Researcher: The target is a bacterial protein with a pyridoxamine 5'-phosphate oxidase N-terminal domain: MNSKEKIVEVMKKHNLMSIATVDENQMPKVRSVDYAMGEDESTLYFITHKFTDKVGEIKANPNVYISIDEDGKSMEELSKMMYLKASGKAYIAETEEEMGKIFGAIMTKFPHLKDLPGEPTDFLGIKVELDTVKLTDNNVSFGHTEEVSYR

The starting binder is a nanobody, numbered sequentially along its chain: EVQLQASGGGFVQPGGSLRLSCAASGATSGIFLMGWFRQAPGKEREFVSAILRSDDDTHYYADSVKGRFTISRDNSKNTVYLQMNSLRAEDTATYYCAWLKFGSGKRTKQYWGQGTQVTVSS

Predicted starting complex, target first:
Amino acid sequence: MNSKEKIVEVMKKHNLMSIATVDENQMPKVRSVDYAMGEDESTLYFITHKFTDKVGEIKANPNVYISIDEDGKSMEELSKMMYLKASGKAYIAETEEEMGKIFGAIMTKFPHLKDLPGEPTDFLGIKVELDTVKLTDNNVSFGHTEEVSYR
Amino acid sequence: EVQLQASGGGFVQPGGSLRLSCAASGATSGIFLMGWFRQAPGKEREFVSAILRSDDDTHYYADSVKGRFTISRDNSKNTVYLQMNSLRAEDTATYYCAWLKFGSGKRTKQYWGQGTQVTVSS
């Protein structure tokens, strides 16, 4: 598999990513979100409540950093892991089409997600466009790193 | 202010086909995602399929129905269809159509139809 195919495999394997934002004091903030791949393998989607801190942070500074990883509990498991981290920019969906793509992808990946579509809500769709992905593939060697730029 | 009417359910043998319809009336401008959910007795409601209302309709399917169900719409009738082929006993459920409307302030609002029963049994 080439680096791009490995990245897609990691993204399809997992449900949760960590996303870091920058607050008004230039301090990093991080939390986990349920994500789906977009139509393009360089794009990730998630849905979040309008009044969460991450929404205001993204509006003020679209620069984000993400990670998608595994929980390895032994050296054997660690030696077989692939995981990634990436820089990117986050955008709040502005159109019906963007909202529909984000909600459609999330509902497809998480068909039992209780918050969708349950009630009238202040949820927003967020698109993350990845810039540079750093993939670790321990199957090649411990800490072996491959890098892809999508810009 | 949007009213949805789901229809087309029924009793069918395994391997059979049904076509569900969801017709909308009222103020339908701003509706962007039109879809189907189902709920079997004793189970949580689950997503089945959705269609994005756009120039290039995008179709979404839960893994459990991919390749067997086809969603489509008719713009002139404000109607969405779910063609269900190769039906299985596990498809037995009440099927609900639900449409999402995008409003001011980037909020969503959802509208639900009455359920239509699909029963797949020998």

Where does it sit?

Modeller: Against the target's helical stretch from Glu96 to Thr108 and the following loop, out to Asp122, using all three CDRs and some framework. Every structure and binding effect here is a computed prediction, with no experimental measurement behind it.

Researcher: Each mutant builds on the incumbent, the best nanobody so far. What about tyrosine in place of Phe32 and arginine in place of Leu33, both in CDR1?

Modeller: It ranks far worse, with no reliable pose. Phe32 ordinarily rests on target Glu96, Met99 and Gly100, and Leu33 on target Phe103 and Met107. A charge probably suits that greasy patch poorly, though the added hydroxyl could also matter.

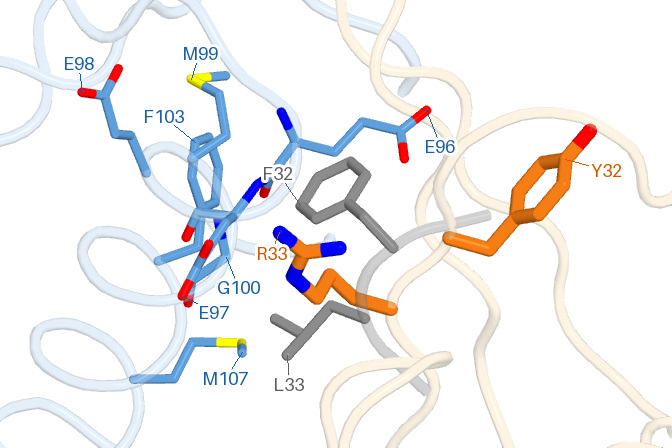
Tyr32 and Arg33 near target Met99, Phe103 and Met107, with old side chains gray, new ones orange and target residues blue. Each close-up shows one of several predicted models, with close polar atoms joined by dashes; the discussion ignores those that don't recur across predictions.

Researcher: Asparagine in place of both Phe32 and CDR3's Arg107?

Modeller: That ranks worse. Asn32 makes no lasting contact, and Asn107 loses the salt bridge to target Asp122. Binder Asp56 also approaches the similarly charged target Glu97. Any of these could contribute.

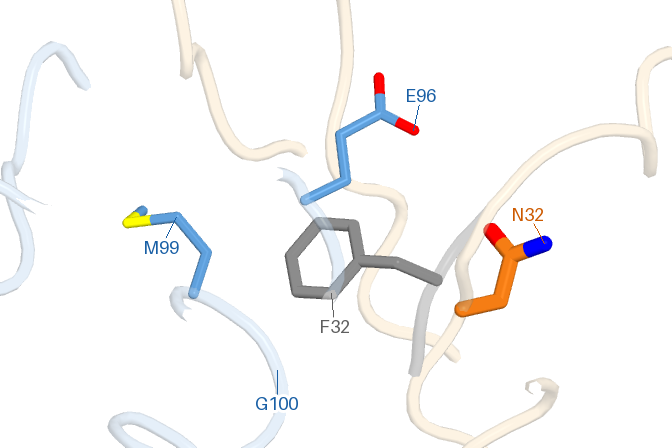
Asparagine in place of Phe32, with target Glu96, Met99 and Gly100.

Researcher: Glutamate in place of Leu33, and tyrosine in place of CDR3's Thr108?

Modeller: Far worse, and the placement becomes uncertain. Thr108 only grazes target Met99, Phe103 and Thr121. Burying a carboxylate in leucine's hydrophobic site is plausibly costly, but the pair cannot tell us about tyrosine alone.

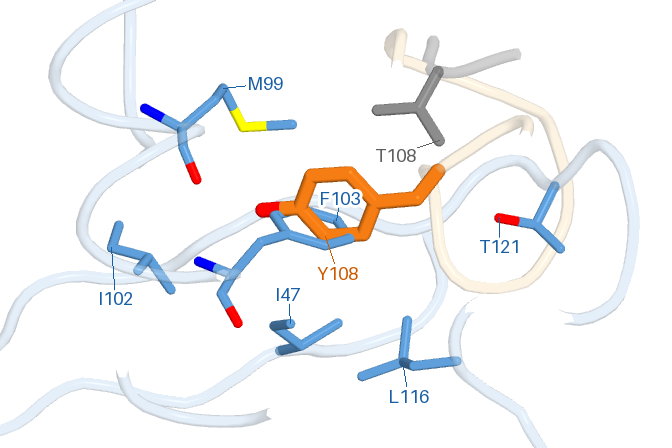
Tyrosine in place of Thr108, near target Met99, Phe103 and Thr121.

Researcher: Asparagine in place of Leu33, with serine in place of Phe102 in CDR3?

Modeller: This mutant ranks far worse and has no dependable pose. Phe102 lies against target Glu96 and Met99, so both mutations replace hydrophobic packing with small polar groups.

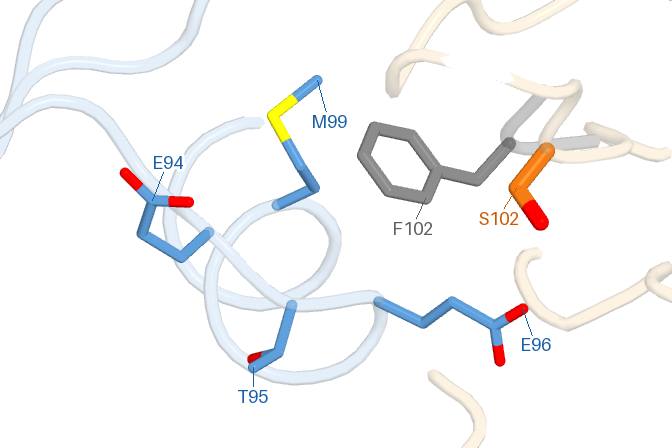
Serine in place of Phe102, near target Glu96 and Met99.

Researcher: Phenylalanine in place of CDR2's Leu52, and leucine in place of Phe102?

Modeller: The ranking is far worse, with no convincing placement. Leu52 fits against target Glu97, Gly100 and Lys101. Both positions stay hydrophobic, so shape seems to matter too.

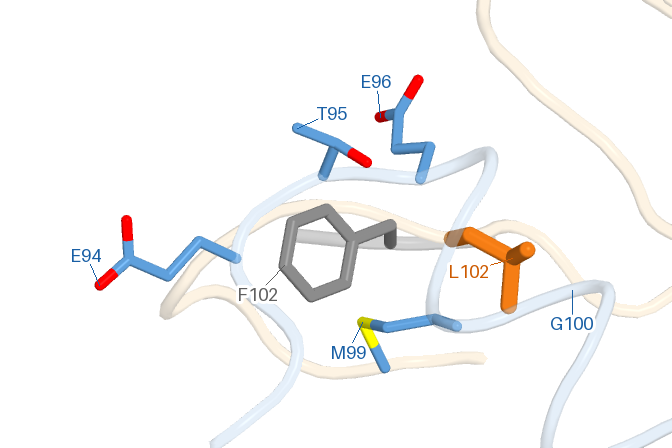
Leucine in place of Phe102, near target Glu96, Met99 and Gly100.

Researcher: Leucine in place of Phe32, and serine in place of Thr108?

Modeller: It ranks far worse, leaving the pose unresolved. Both side chains shrink. Losing the ring against target Met99 and Gly100 may matter more than trimming a marginal threonine, but neither is isolated.

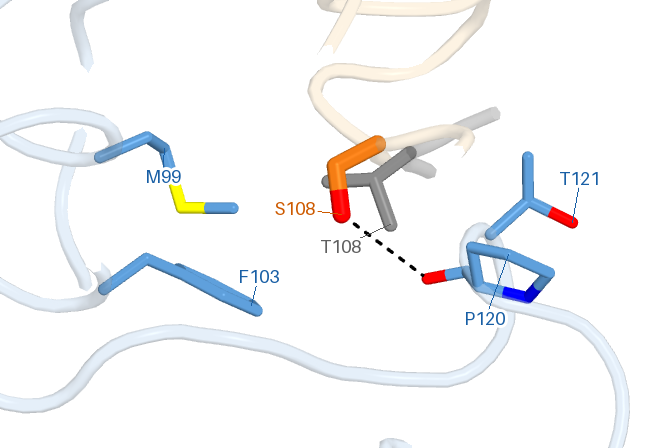
Serine in place of Thr108, near target Met99, Phe103 and Thr121.

Researcher: Within CDR3, glycine in place of Lys106 and serine in place of Gln110?

Modeller: This pair ranks better and becomes the incumbent. Position 106 only skims the target before and after. Gln110 hydrogen-bonds to the backbone of target Gly118 and Glu119, whereas Ser110 bonds to that of Pro117 and Gly118. Framework Tyr60 gains packing on target Ala105, although binder Asp55 nears target Glu97. Smaller residues may let CDR3 settle more comfortably.

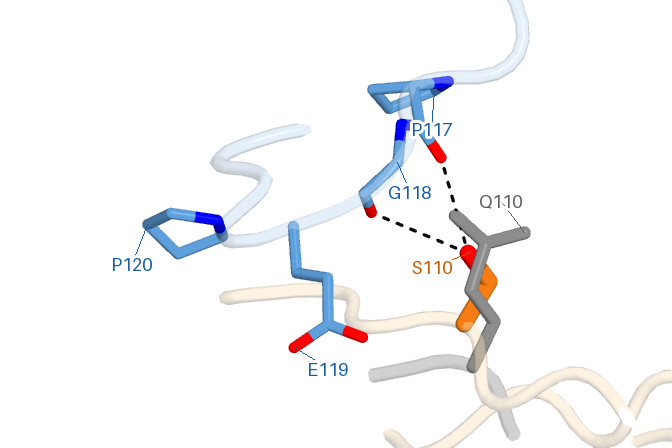
Serine in place of Gln110, with target Pro117, Gly118 and Glu119.

Researcher: Tyrosine in place of Phe102, and lysine in place of Thr108?

Modeller: That ranks far worse. Tyr102 keeps target Met99 and adds a hydrogen bond to the target's Glu94 backbone. However, the incumbent's Thr108 bonds to the backbone of target Thr121 and Phe123, and Lys108 loses both bonds. Tyr60 also leaves target Ala105. Those losses may outweigh the gain.

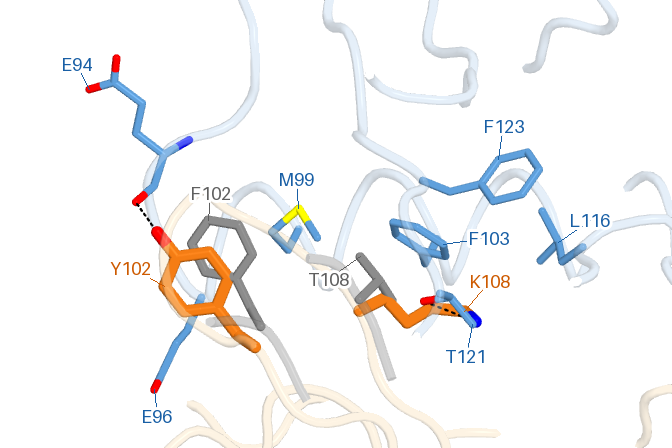
Tyr102 and Lys108, with target Glu94, Met99, Thr121 and Phe123.

Researcher: Proline in place of Thr108, and arginine in place of Ser110?

Modeller: Far worse. Pro108 touches more of the target, including Met99, and Arg110 bonds to the backbone of target Leu116 and Pro117. Yet the hydrogen bond from position 108 to target Phe123 disappears. Proline has no backbone NH and may distort the pairing, though the contacts don't fully explain the drop.

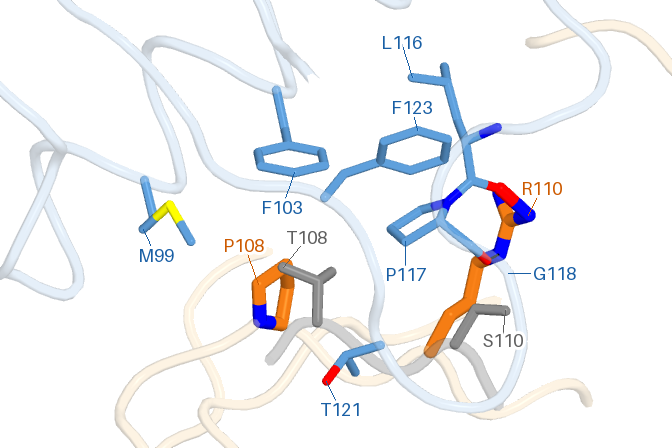
Pro108 and Arg110, with target Leu116, Pro117, Thr121 and Phe123.

Researcher: Asparagine in place of CDR1's Ile31, and glycine in place of Leu52?

Modeller: The mutant ranks far worse, without a trustworthy pose. Ile31 merely brushes target Glu96, while glycine removes the whole side chain covering target Gly100 and Lys101, the likelier cost.

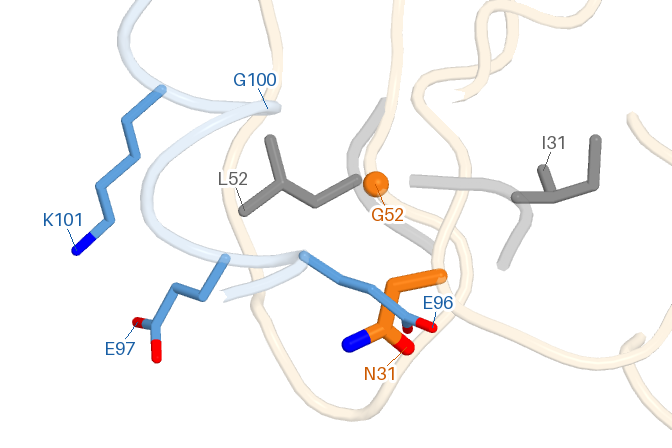
Asn31 and Gly52, near target Glu96, Gly100 and Lys101.

Researcher: Leucine in place of Ile31, and tyrosine in place of Leu33?

Modeller: It ranks far worse, and no clear pose emerges. Leu33 nestles among target Gly100, Phe103 and Met107, where tyrosine may be too bulky. The change at 31 could contribute as well.

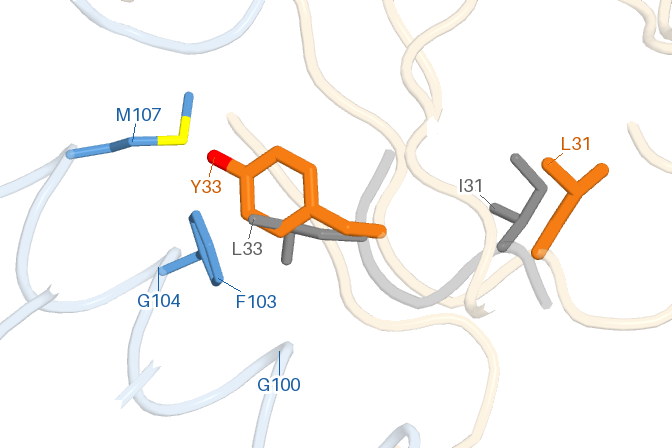
Leu31 and Tyr33, with target Gly100, Phe103 and Met107.

Researcher: Threonine in place of CDR2's Ala50, and methionine in place of Gly106?

Modeller: The result is far worse, with the pose in doubt. Ala50 lightly meets target Met107, and Gly106 skims target Phe123 and Leu124. Crowding is possible, but such faint contacts explain little.

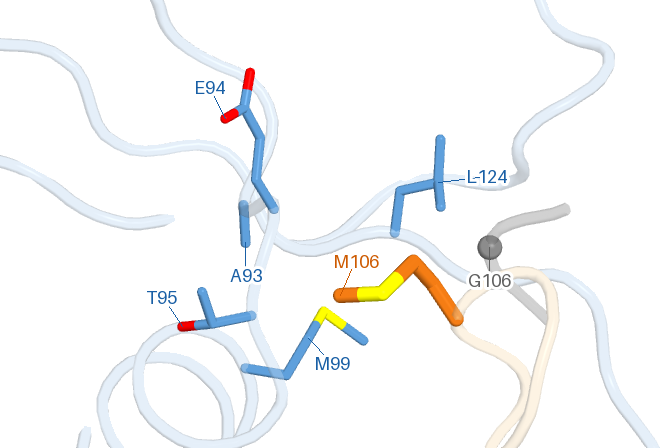
Methionine in place of Gly106, near target Glu94, Met99 and Leu124.

Researcher: Proline in place of both Gly105 and Gly106 in CDR3?

Modeller: It ranks about the same, so the incumbent stays. Gly105's backbone hydrogen bond to target Lys50 goes, Pro106 just grazes that lysine, and Tyr60 loses target Ala105. Either these contacts matter little or a stiffer loop compensates.

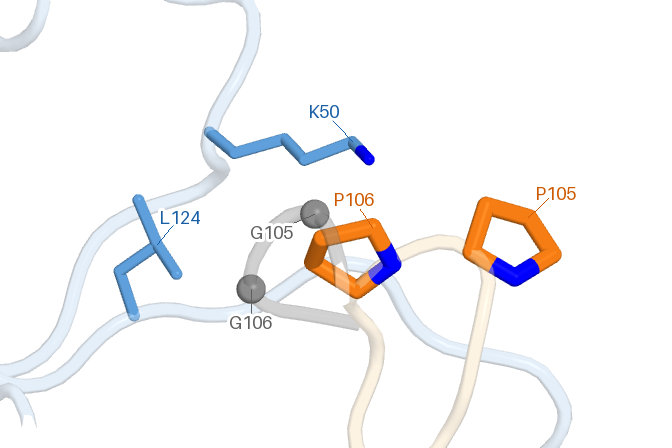
Pro105 and Pro106, with target Lys50 and Leu124.

Researcher: Aspartate in place of Phe32, and isoleucine in place of Ala50?

Modeller: That ranks far worse and yields no credible pose. Aspartate removes a ring that now also reaches target Phe103, and puts negative charge near target Glu96. Isoleucine may additionally crowd target Met107.

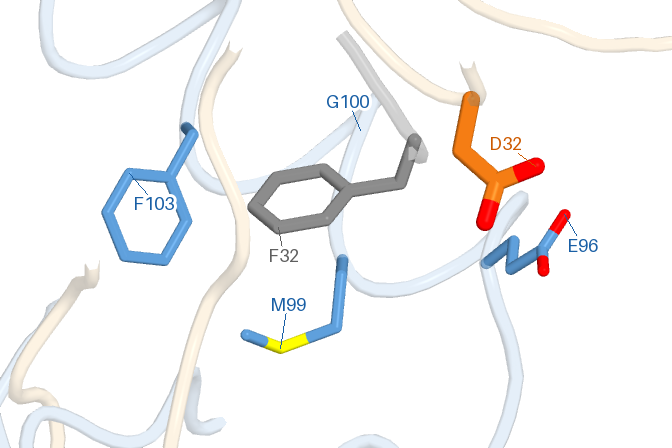
Aspartate in place of Phe32, near target Glu96, Met99 and Phe103.

Researcher: Isoleucine in place of Phe32, and arginine in place of CDR2's Ser54?

Modeller: Its rank is far worse, its placement unreliable. Ser54 hardly reaches target Glu97, and any attraction arginine might offer there doesn't rescue the pair. Isoleucine probably cannot reproduce the ring's broad contact with the helix.

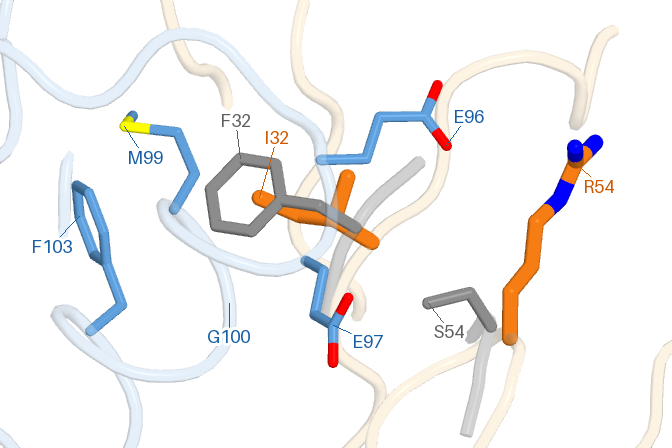
Ile32 and Arg54, near target Glu97, Met99 and Phe103.

Researcher: Valine in place of Ile31, and serine in place of CDR3's Gly103?

Modeller: This ranks better, and both mutations carry forward. Val31 rests against target Glu96, which isoleucine only brushed, and Ser103 just reaches it, where glycine had no steady contact. Binder Thr108 gains a hydrogen bond to target Thr121, and binder Lys109 meets target Pro120. The benefit may partly come from reseating CDR3.

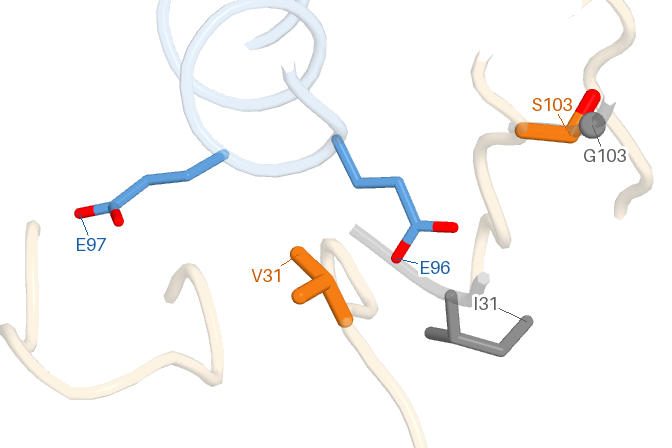
Val31 and Ser103, with target Glu96 and Glu97.

Researcher: Serine in place of CDR2's Asp56, and tyrosine in place of Thr108?

Modeller: It ranks better and takes over as incumbent. Serine removes a negative charge beside target Glu97. Tyr108 keeps threonine's backbone pairing with target Thr121, bonds to the target's Phe123 backbone, and extends its packing beyond Phe103 to Met99, Pro117, Thr121 and Phe123. Binder Phe32 gains helix contacts, while Val31, Ser54 and Phe102 lose some. Either mutation could help, and tyrosine's earlier poor showing may reflect its partner, Glu33.

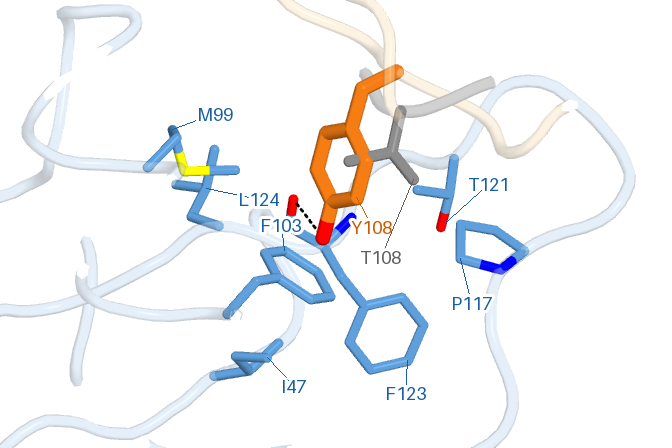
Tyrosine in place of Thr108, with target Met99, Phe103, Pro117, Thr121 and Phe123.

Researcher: Phenylalanine in place of both Leu33 and Leu52?

Modeller: The pair ranks far worse. The pose shifts: Phe33 has no persistent contact, and Phe52 moves from leucine's site onto target Phe103, Gly104 and Met107, keeping only Gly100. Framework Glu46 loses target His112, while framework Phe47 loses target Thr108 and its backbone bond to Pro111. The rings seem too large for the original fit.

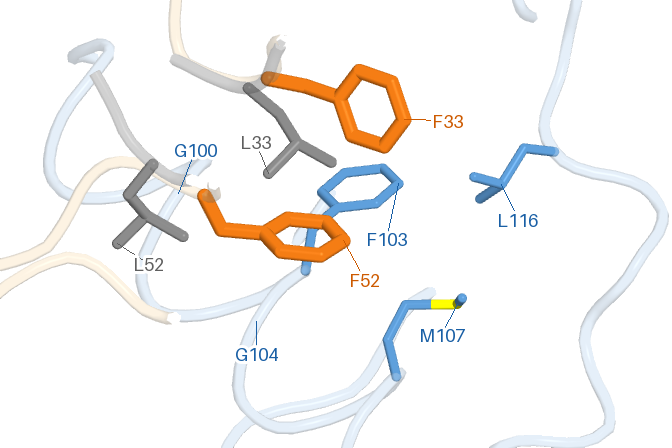
Phe33 and Phe52, with target Gly100, Phe103, Gly104 and Met107.

Researcher: Which design comes out on top?

Modeller: The one carrying Val31, Ser56, Ser103, Gly106, Tyr108 and Ser110. It ranks far better than the start and has a confidently predicted interface: EVQLQASGGGFVQPGGSLRLSCAASGATSGVFLMGWFRQAPGKEREFVSAILRSDSDTHYYADSVKGRFTISRDNSKNTVYLQMNSLRAEDTATYYCAWLKFSSGGRYKSYWGQGTQVTVSS

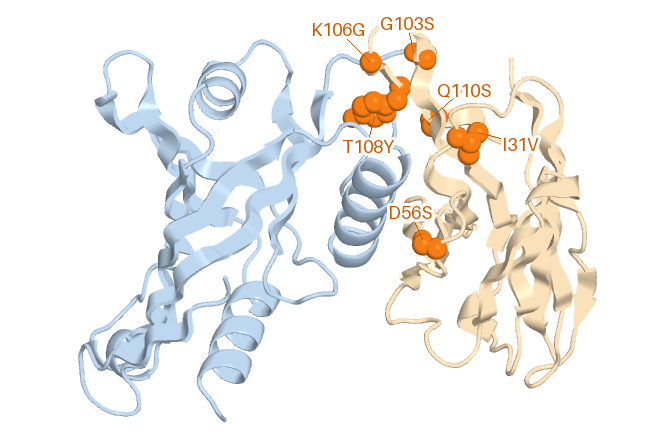
The final complex, with the target pale blue, the binder pale orange and side chains that differ from the start as orange spheres.

Researcher: What does this target want from a binder?

Modeller: The predictions favor closely fitted hydrophobic cover for its helix, around Met99, Gly100, Phe103 and Met107. On the binder, that means phenylalanine at 32 and 102, leucine at 33 and 52, and an aromatic ring at 108, supported by framework Phe37, Phe47 and Tyr60.

Along the target's loop they favor backbone hydrogen bonds: binder Phe47 to Pro111, Tyr108 to Thr121 and Phe123, and a small polar Ser110 to Pro117. Binder Arg107 supplies a positive partner for target Asp122.

They argue against charged, polar or oversized residues at 33, losing the ring at 32, resizing 52, enlarging Ala50 and disturbing the backbone bonds at 108. Removing negative charge near target Glu97 may help. Since mutations come in pairs, each single-position preference remains an inference.